# Swapping side chains on a nanobody against a bacterial glutaredoxin

The starting design was a 118-residue nanobody, modelled against a helical face of a glutaredoxin from a Gammaproteobacteria bacterium.

Target sequence: MQTKFKVVVYGTKWCIYCIAARRLLKNKKIKYENIIVSNANKRKELELLSGGKTVPQIFINSKPIGGFDQLLSLEENGFLESMLEKS

Starting nanobody: QVKLEESGGGLVQAGGSLRLSCAASGSVDAIDIVGWFRQAPGKEREFVADITLGDGSTYYADSVKGRFTIYRDNYKNTVYLQMNSLKPEDTAVYYCNALILETVQVYWGQGTQVTVSS

In silico complex, binder last:
């Protein structure tokens, strides 16, 4: 996965956890790339990249970290900002 | 599973120094980041510093920059927080935590009290 953004969110426009993930990132003023997975081929490709079958799938520094629950855990436990500032 | 044990807390006068230790045991090879947090009475827990074990990179809260240094001892699976120029507002229970990034698992220690008298 090649991007200039440290954070990439794969998902759909209206999924509730995708909206929650994007809101968390926006509230923390974290820039991210938002990628809409619109067809079965794109979803299969995402599954191979992330290891997960659901949306959202979130990547930090090109590493899959999982979905909204994992993003929230990183923020609540104080790792999110430091992970982004250190790379 | 990972277990973390903090030590090195105590009572110190303002301007003094303390070194906290966070000793890790269990599945320690999987740990990616070790951090320190603190919680003063009646306040929410706040970030102090962390270190990425793979490359040694560090990150500090603004309130401790220049006074605190986080570093590791690879031989003992121990991360230290050197606290210099201590102020009464540094008084808190200090907790270490550890992140295994691959699984996004977080472990916390039990805490060690630091009290800085004026």
């Amino acid at each position: 996965m090649q991007t200039k953004f440290k954070v990439v969110v794969y998902g759909t426009k209206w999924c509730i956890y995708c909206i929650a993930a994007r809101r968390l990132l926006k509230n923390k003023k974290i820039k991210y790339e938002n990628i809409i997975v619109s067809n079965a081929n794109k979803r299969k490709e995402l599954e191979l990249l992330s290891g997960g079958k659901t949306v959202p799938q979130i990547f930090i520094n090109s590493k899959p970290i999982g979905g909204f629950d994992q993003l929230l855990s990183l923020e609540e436990n104080g790792f999110l900002e430091s992970m982004l500032e250190k790379s | 599973q990972v277990k973390l044990e903090e030590s090195g807390g105590g009572l110190v006068q303002a301007g003094g120094s303390l070194r906290l230790s966070c000793a890790a045991s269990g599945s320690v090879d999987a740990i990616d980041i070790v951090g320190w947090f603190r919680q003063a009475p009646g306040k929410e827990r706040e970030f102090v510093a962390d270190i990425t074990l793979g490359d040694g990179s560090t990150y500090y809260a603004d309130s401790v920059k220049g006074r605190f240094t986080i570093y590791r001892d690879n031989y003992k699976n121990t991360v230290y927080l050197q606290m210099n120029s201590l102020k009464p507002e540094d008084t808190a229970v200090y907790y270490c935590n550890a992140l295994i990034l691959e699984t996004v698992q977080v472990y916390w220690g039990q805490g060690t009290q630091v009290t800085v008298s004026s």

Numbering runs sequentially along each chain, without an antibody scheme. All structures and binding outcomes here were predicted, not measured.

The nanobody's CDR3 covered a hydrophobic patch formed by the target's Ile65, Leu74, Phe79 and Met83, with CDR1 also touching Phe79. CDR2 made polar contacts with the target's Glu81, Ser82 and Lys86. Each round changed the nanobody and was compared with the baseline, the best design up to then.

## Round 1

Threonine 52 to proline changed a CDR2 residue that hydrogen-bonded to the target's Lys86. The swap was predicted to leave the nanobody binding less tightly. No reliable placement emerged, perhaps because proline cannot make that side-chain bond and restricts the backbone.

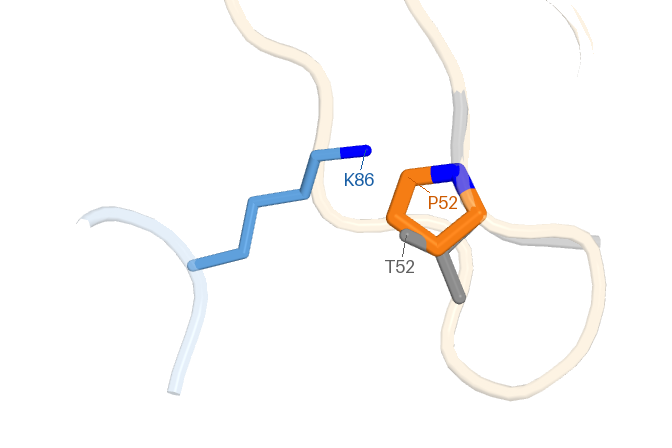
Threonine 52 to proline, overlaid on the baseline pose near Lys86, with the old side chain gray, the new one orange and target residues blue. In every panel, a dashed line is a polar contact in that particular model; the description keeps to bonds found in a majority of the models.

## Round 2

Three CDR2 swaps came together: aspartate 50 to tyrosine, threonine 52 to serine and tyrosine 59 to lysine. On the target, Asp50 had bonded to Ser82 and Lys86, Thr52 to Lys86, and Tyr59 to Glu81 while lying against Ser82, Glu85 and Lys86. Introducing them lowered predicted affinity and left the pose uncertain. Losing an acid and adding a base near Lys86 may have hurt, though no swap was isolated.

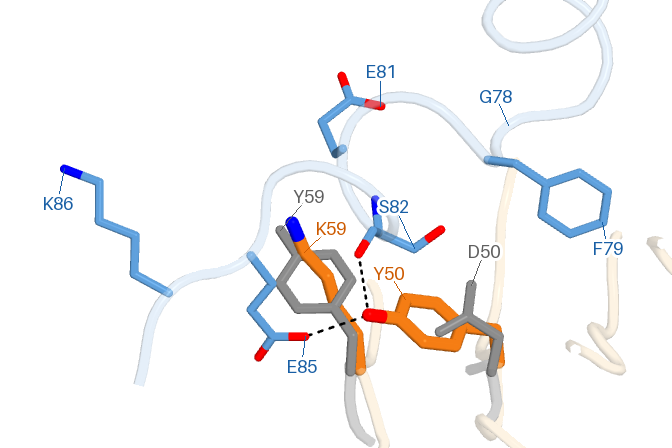
Tyrosine 59 to lysine and aspartate 50 to tyrosine, near the target's Glu81, Ser82, Glu85 and Lys86.

## Round 3

Alanine 98 to tyrosine enlarged a CDR3 residue that only grazed the target's Phe79. The computed effect on binding, against the baseline, was a reduction. The model could not settle on a pose, and the old contact does little to explain why.

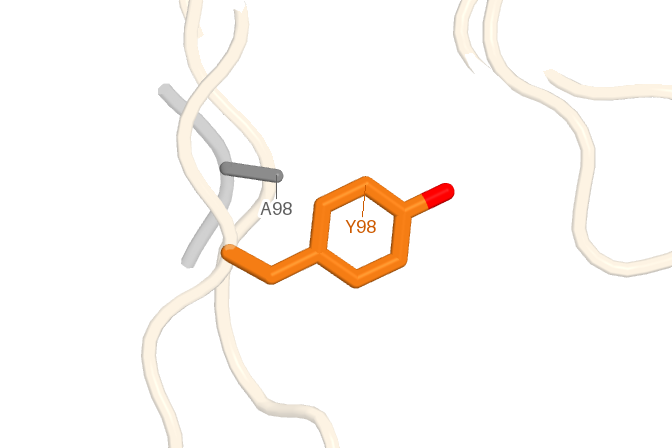
Alanine 98 to tyrosine, with no target residue close enough to draw.

## Round 4

Tyrosine 59 to asparagine was paired with leucine 101 to tryptophan. Tyr59 had rested along the target's Glu81 to Lys86 stretch, and CDR3's Leu101 against Met83. The pair was predicted to loosen binding, and the placement was unreliable. Either lost ring contact at 59 or excess bulk at 101 could account for it.

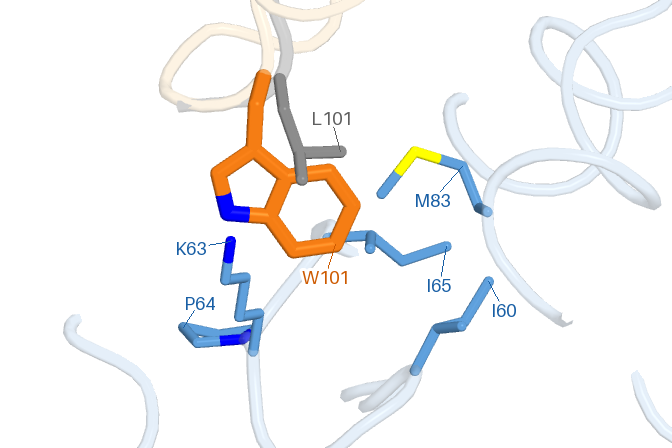
Leucine 101 to tryptophan, near the target's Ile60, Lys63, Ile65 and Met83.

## Round 5

Aspartate 50 to threonine replaced the residue that hydrogen-bonded to the target's Ser82 and formed a salt bridge with Lys86. Introducing it lowered predicted affinity, with no dependable pose. This lone swap suggests that aspartate's combination of charge and reach suited the spot.

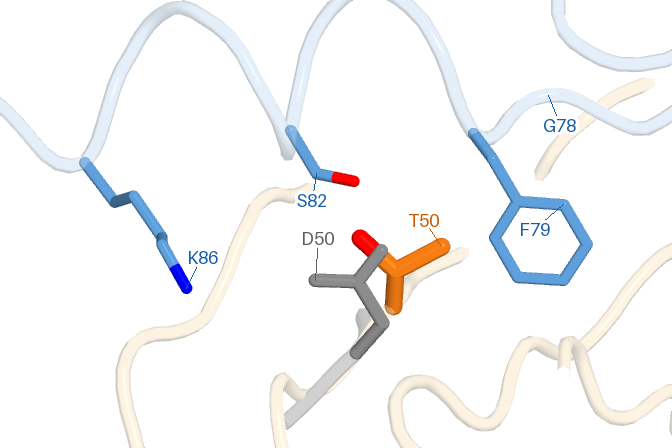
Aspartate 50 to threonine, near the target's Phe79, Ser82 and Lys86.

## Round 6

This round combined tyrosine 59 to phenylalanine, leucine 99 to phenylalanine and valine 106 to leucine. Tyr59 had bonded to the target's Glu81, while in CDR3 Leu99 touched Leu74 and Phe79, and Val106 touched Asn77 and Phe79. The modelled effect was a reduction in binding. With the placement unresolved, the missing hydroxyl and crowding around Phe79 both remained possible causes.

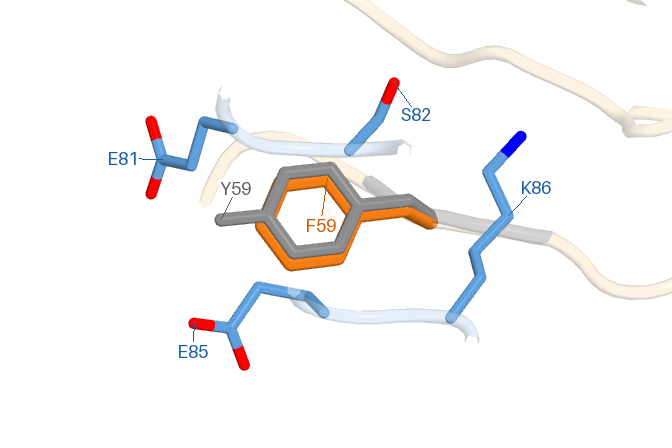
Tyrosine 59 to phenylalanine, overlaid on the baseline pose beside the target's Glu81, Ser82, Glu85 and Lys86.

## Round 7

The swaps were aspartate 50 to glutamate, threonine 52 to methionine and serine 57 to threonine. Asp50 and Thr52 had bonded to the target's Lys86, which Ser57 merely brushed. The nanobody was predicted to bind less tightly, and no trustworthy pose appeared. Keeping the negative charge was not enough in this combination, possibly because longer side chains fitted poorly.

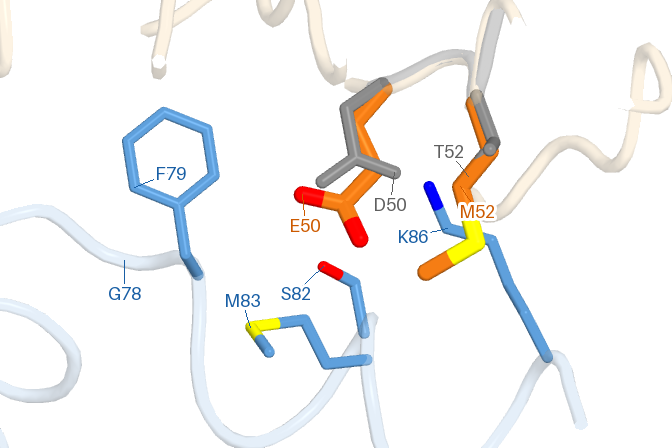
Aspartate 50 to glutamate and threonine 52 to methionine, overlaid on the baseline pose near the target's Ser82, Met83 and Lys86.

## Round 8

Asparagine 97 to tyrosine changed a CDR3 residue that bonded to the backbone of the target's Asn77 and touched Phe79. Introducing it lowered computed affinity and left the orientation in doubt. A large ring may not fit where the compact amide sat.

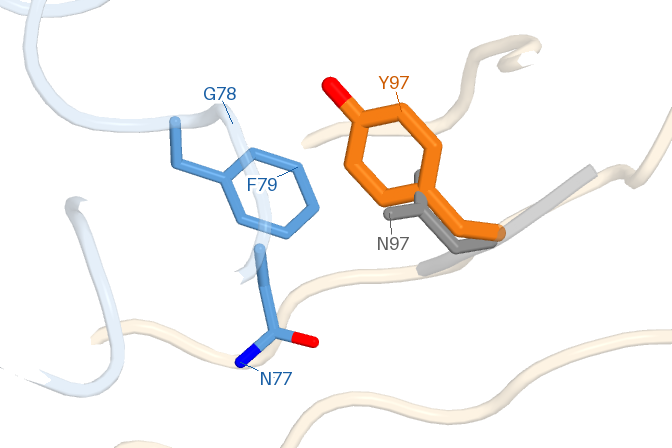
Asparagine 97 to tyrosine, overlaid on the baseline pose near the target's Asn77, Gly78 and Phe79.

## Round 9

Valine 34 to isoleucine came with valine 106 to isoleucine. CDR1's Val34 had no consistent target contact, whereas Val106 met Asn77 and Phe79. The predicted effect was weaker binding, without a clear pose. The contacts do not explain why such mild swaps cost anything.

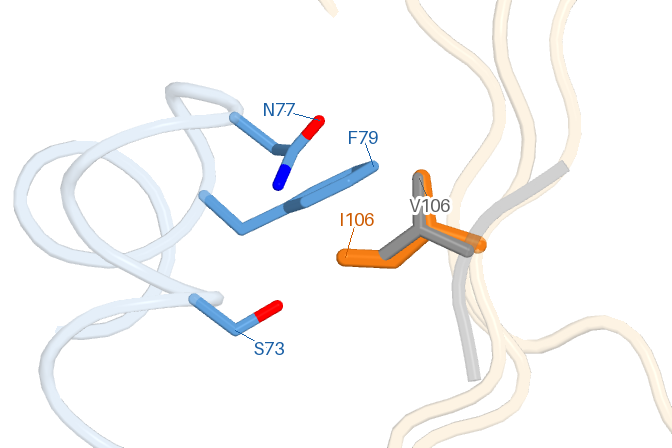
Valine 106 to isoleucine, near the target's Ser73, Asn77 and Phe79.

## Round 10

Leucine 101 to tyrosine and valine 106 to histidine replaced residues touching the target's Met83 and its Asn77 and Phe79, respectively. Binding was expected to be looser, and the complex could not be placed with confidence. Rings bearing polar groups may suit this greasy patch less well than aliphatic side chains.

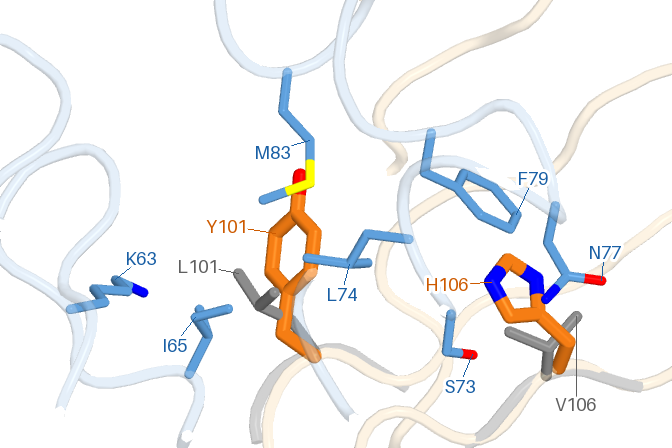
Leucine 101 to tyrosine and valine 106 to histidine, overlaid on the baseline pose near the target's Ile65, Leu74, Phe79 and Met83.

## Round 11

Isoleucine 33 to asparagine, serine 57 to alanine and leucine 101 to methionine came together. Ile33 had leaned on the target's Phe79, Ser57 had skimmed Lys86, and Leu101 had touched Met83. Introducing them lowered predicted affinity, again with an uncertain pose. A polar amide against Phe79 was a plausible but unproven cause.

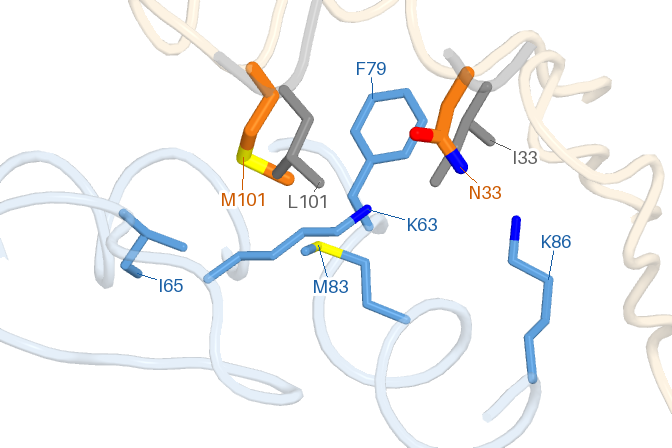
Leucine 101 to methionine and isoleucine 33 to asparagine, near the target's Ile65, Phe79 and Met83.

## Round 12

Threonine 103 to arginine changed a CDR3 residue with no regular target contact. The predicted effect on binding was an improvement, and this design became the baseline.

Arg103 hydrogen-bonded to the backbone of the target's Ser50, and its own backbone bonded to that of Pro64. The nanobody's Asp32 gained a salt bridge with Lys63, and Ile33 and Leu101 reached the target's Phe5. Meanwhile, Tyr59 lost its bond to Glu81, Asn97 its bond to Asn77, and Trp108 its packing against Asn77. The binder seems to have shifted toward the target's strands.

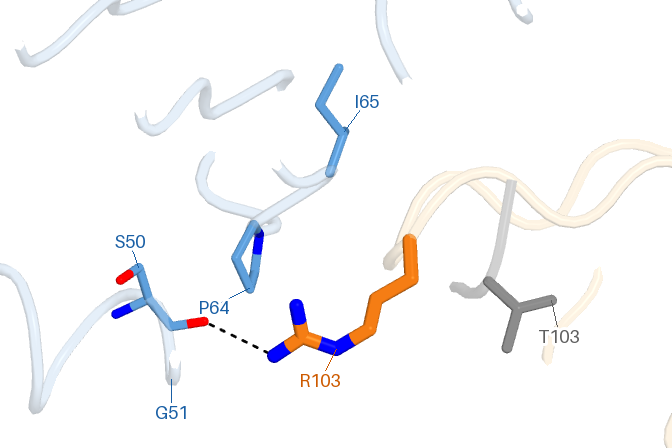
Threonine 103 to arginine, near the target's Ser50, Gly51, Pro64 and Ile65.

## Round 13

The swaps were threonine 52 to tryptophan, aspartate 55 to threonine and valine 104 to asparagine. Thr52 had bonded to the target's Lys86, CDR2's Asp55 had no lasting contact, and CDR3's Val104 sat against Ile65, Gln70 and Leu74. The nanobody was predicted to bind far less tightly, with no credible pose. Bulk at 52 or polarity against the hydrophobic patch could have been responsible.

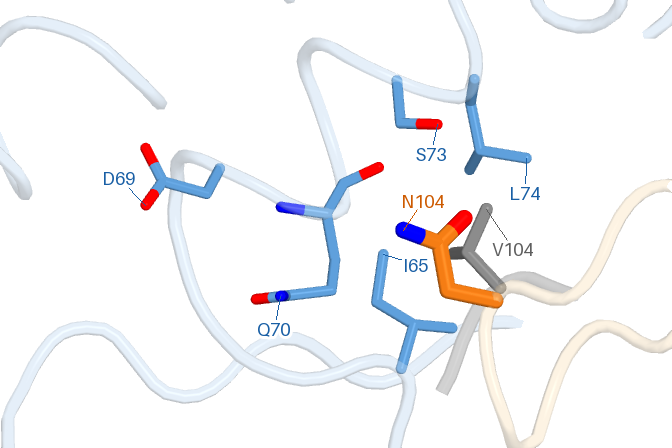
Valine 104 to asparagine, overlaid on the baseline pose near the target's Ile65, Gln70 and Leu74.

## Round 14

Aspartate 55 to leucine was tried alone, at a position without a stable target contact. Introducing it lowered predicted affinity and left the placement doubtful. The contacts offer no explanation.

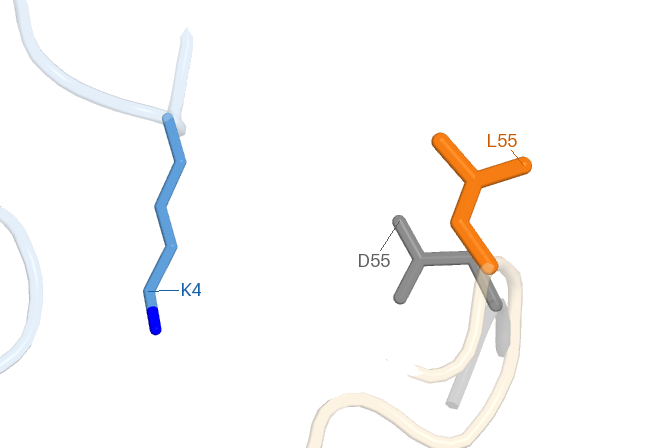
Aspartate 55 to leucine, near the target's Lys4.

## Round 15

Isoleucine 33 to methionine and valine 104 to alanine accompanied aspartate 55 to leucine. Ile33 had touched the target's Phe5 and Phe79, Val104 had touched Ile65, Gln70 and Leu74, and Asp55 had no steady partner. The computed effect was an improvement in binding, so all three entered the baseline.

Met33 lay against the target's Phe79, Ser82 and Met83, and Leu55 against Thr3, Lys4 and Phe5. Ala104 kept Gln70 and Leu74, while Tyr59 lost contact with Lys86. Since Leu55 had lost ground alone, one or both companion swaps perhaps let the binder settle where leucine could reach the target.

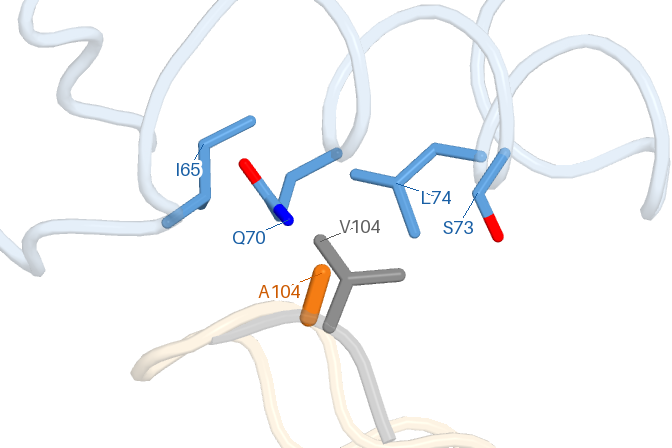
Valine 104 to alanine, near the target's Ile65, Gln70, Ser73 and Leu74.

## Round 16

Arginine 103 to glutamine changed a residue whose remaining contact was its backbone bond with the target's Pro64. This left modelled binding far weaker, and the pose became unreliable. Glutamine could make the same backbone bond, so arginine's charge or length presumably mattered in a way the contacts did not show.

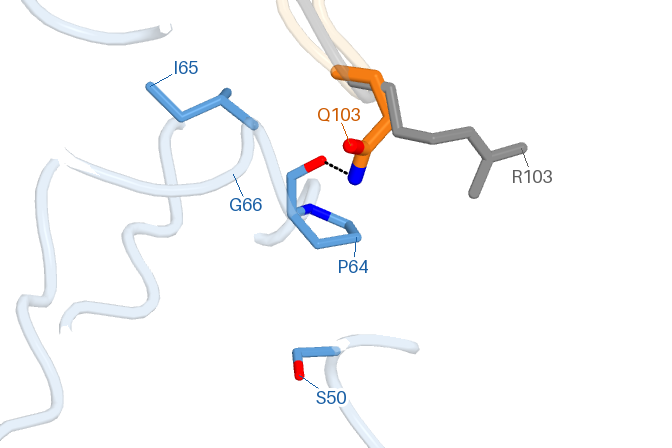
Arginine 103 to glutamine, near the target's Ser50, Pro64, Ile65 and Gly66.

## Round 17

Glycine 54 to serine was paired with valine 106 to isoleucine. CDR2's Gly54 had no persistent contact, and Val106 touched the target's Asn77 and Phe79. Introducing the pair raised predicted affinity, and both were kept.

Ser54 just grazed the target's Phe5, while Ile106 added Leu74 to its neighbors. The extra carbon may have filled a gap, or serine may have steadied its loop. Ile106 had been part of a losing pair in round 9, with a different partner and baseline.

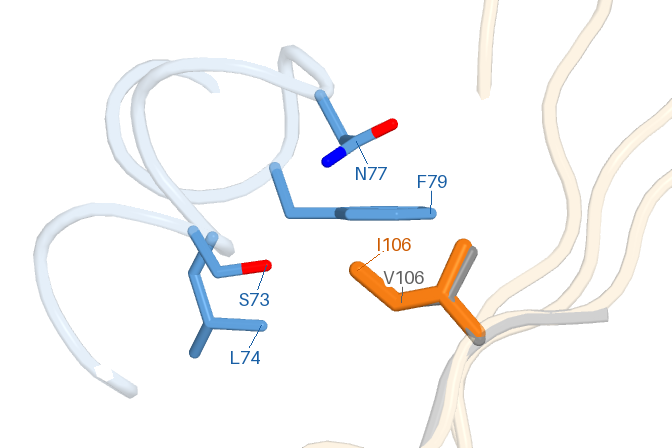
Valine 106 to isoleucine, near the target's Ser73, Leu74, Asn77 and Phe79.

## What this target wants

The round 17 design was the best overall, with a confidently modelled interface and far better predicted binding than the start. It carried Met33, Ser54, Leu55, Arg103, Ala104 and Ile106.

Final nanobody: QVKLEESGGGLVQAGGSLRLSCAASGSVDAIDMVGWFRQAPGKEREFVADITLSLGSTYYADSVKGRFTIYRDNYKNTVYLQMNSLKPEDTAVYYCNALILERAQIYWGQGTQVTVSS

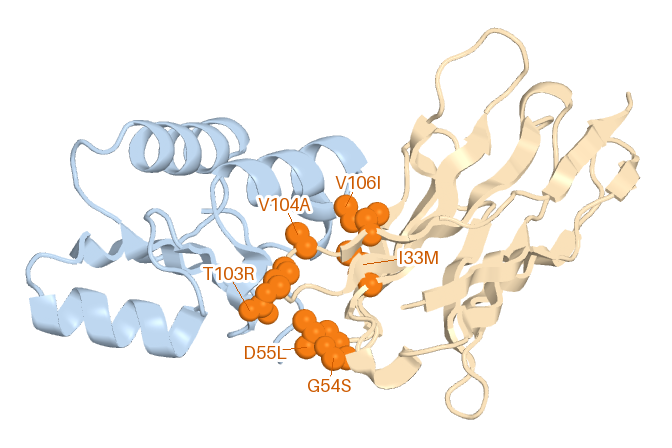
The final complex, with the target pale blue, the binder pale orange and side chains that differ from the start as orange spheres.

The predictions favor aliphatic side chains over the target's Leu74, Phe79 and Met83, supplied by the binder's Met33, Leu99, Ala104 and Ile106. The binder's Leu101 extends that cover to Phe5, Ile60 and Ile65, while Leu55, given suitable companion swaps, lies along Gln2 to Phe5.

Around that core, they favor Asp32 pairing with the target's Lys63, Asp50 bonding to Ser82, and Ser57 bonding to the backbone of Thr3. Arginine at 103, whose backbone meets the target's Pro64, has the clearest single-swap support.

They disfavor proline at 52, threonine at 50, tyrosine at 97 or 98, and glutamine at 103. Larger rings at 99, 101 or 106 and polar amides at 33 or 104 also look best avoided, although those were only tested in combinations.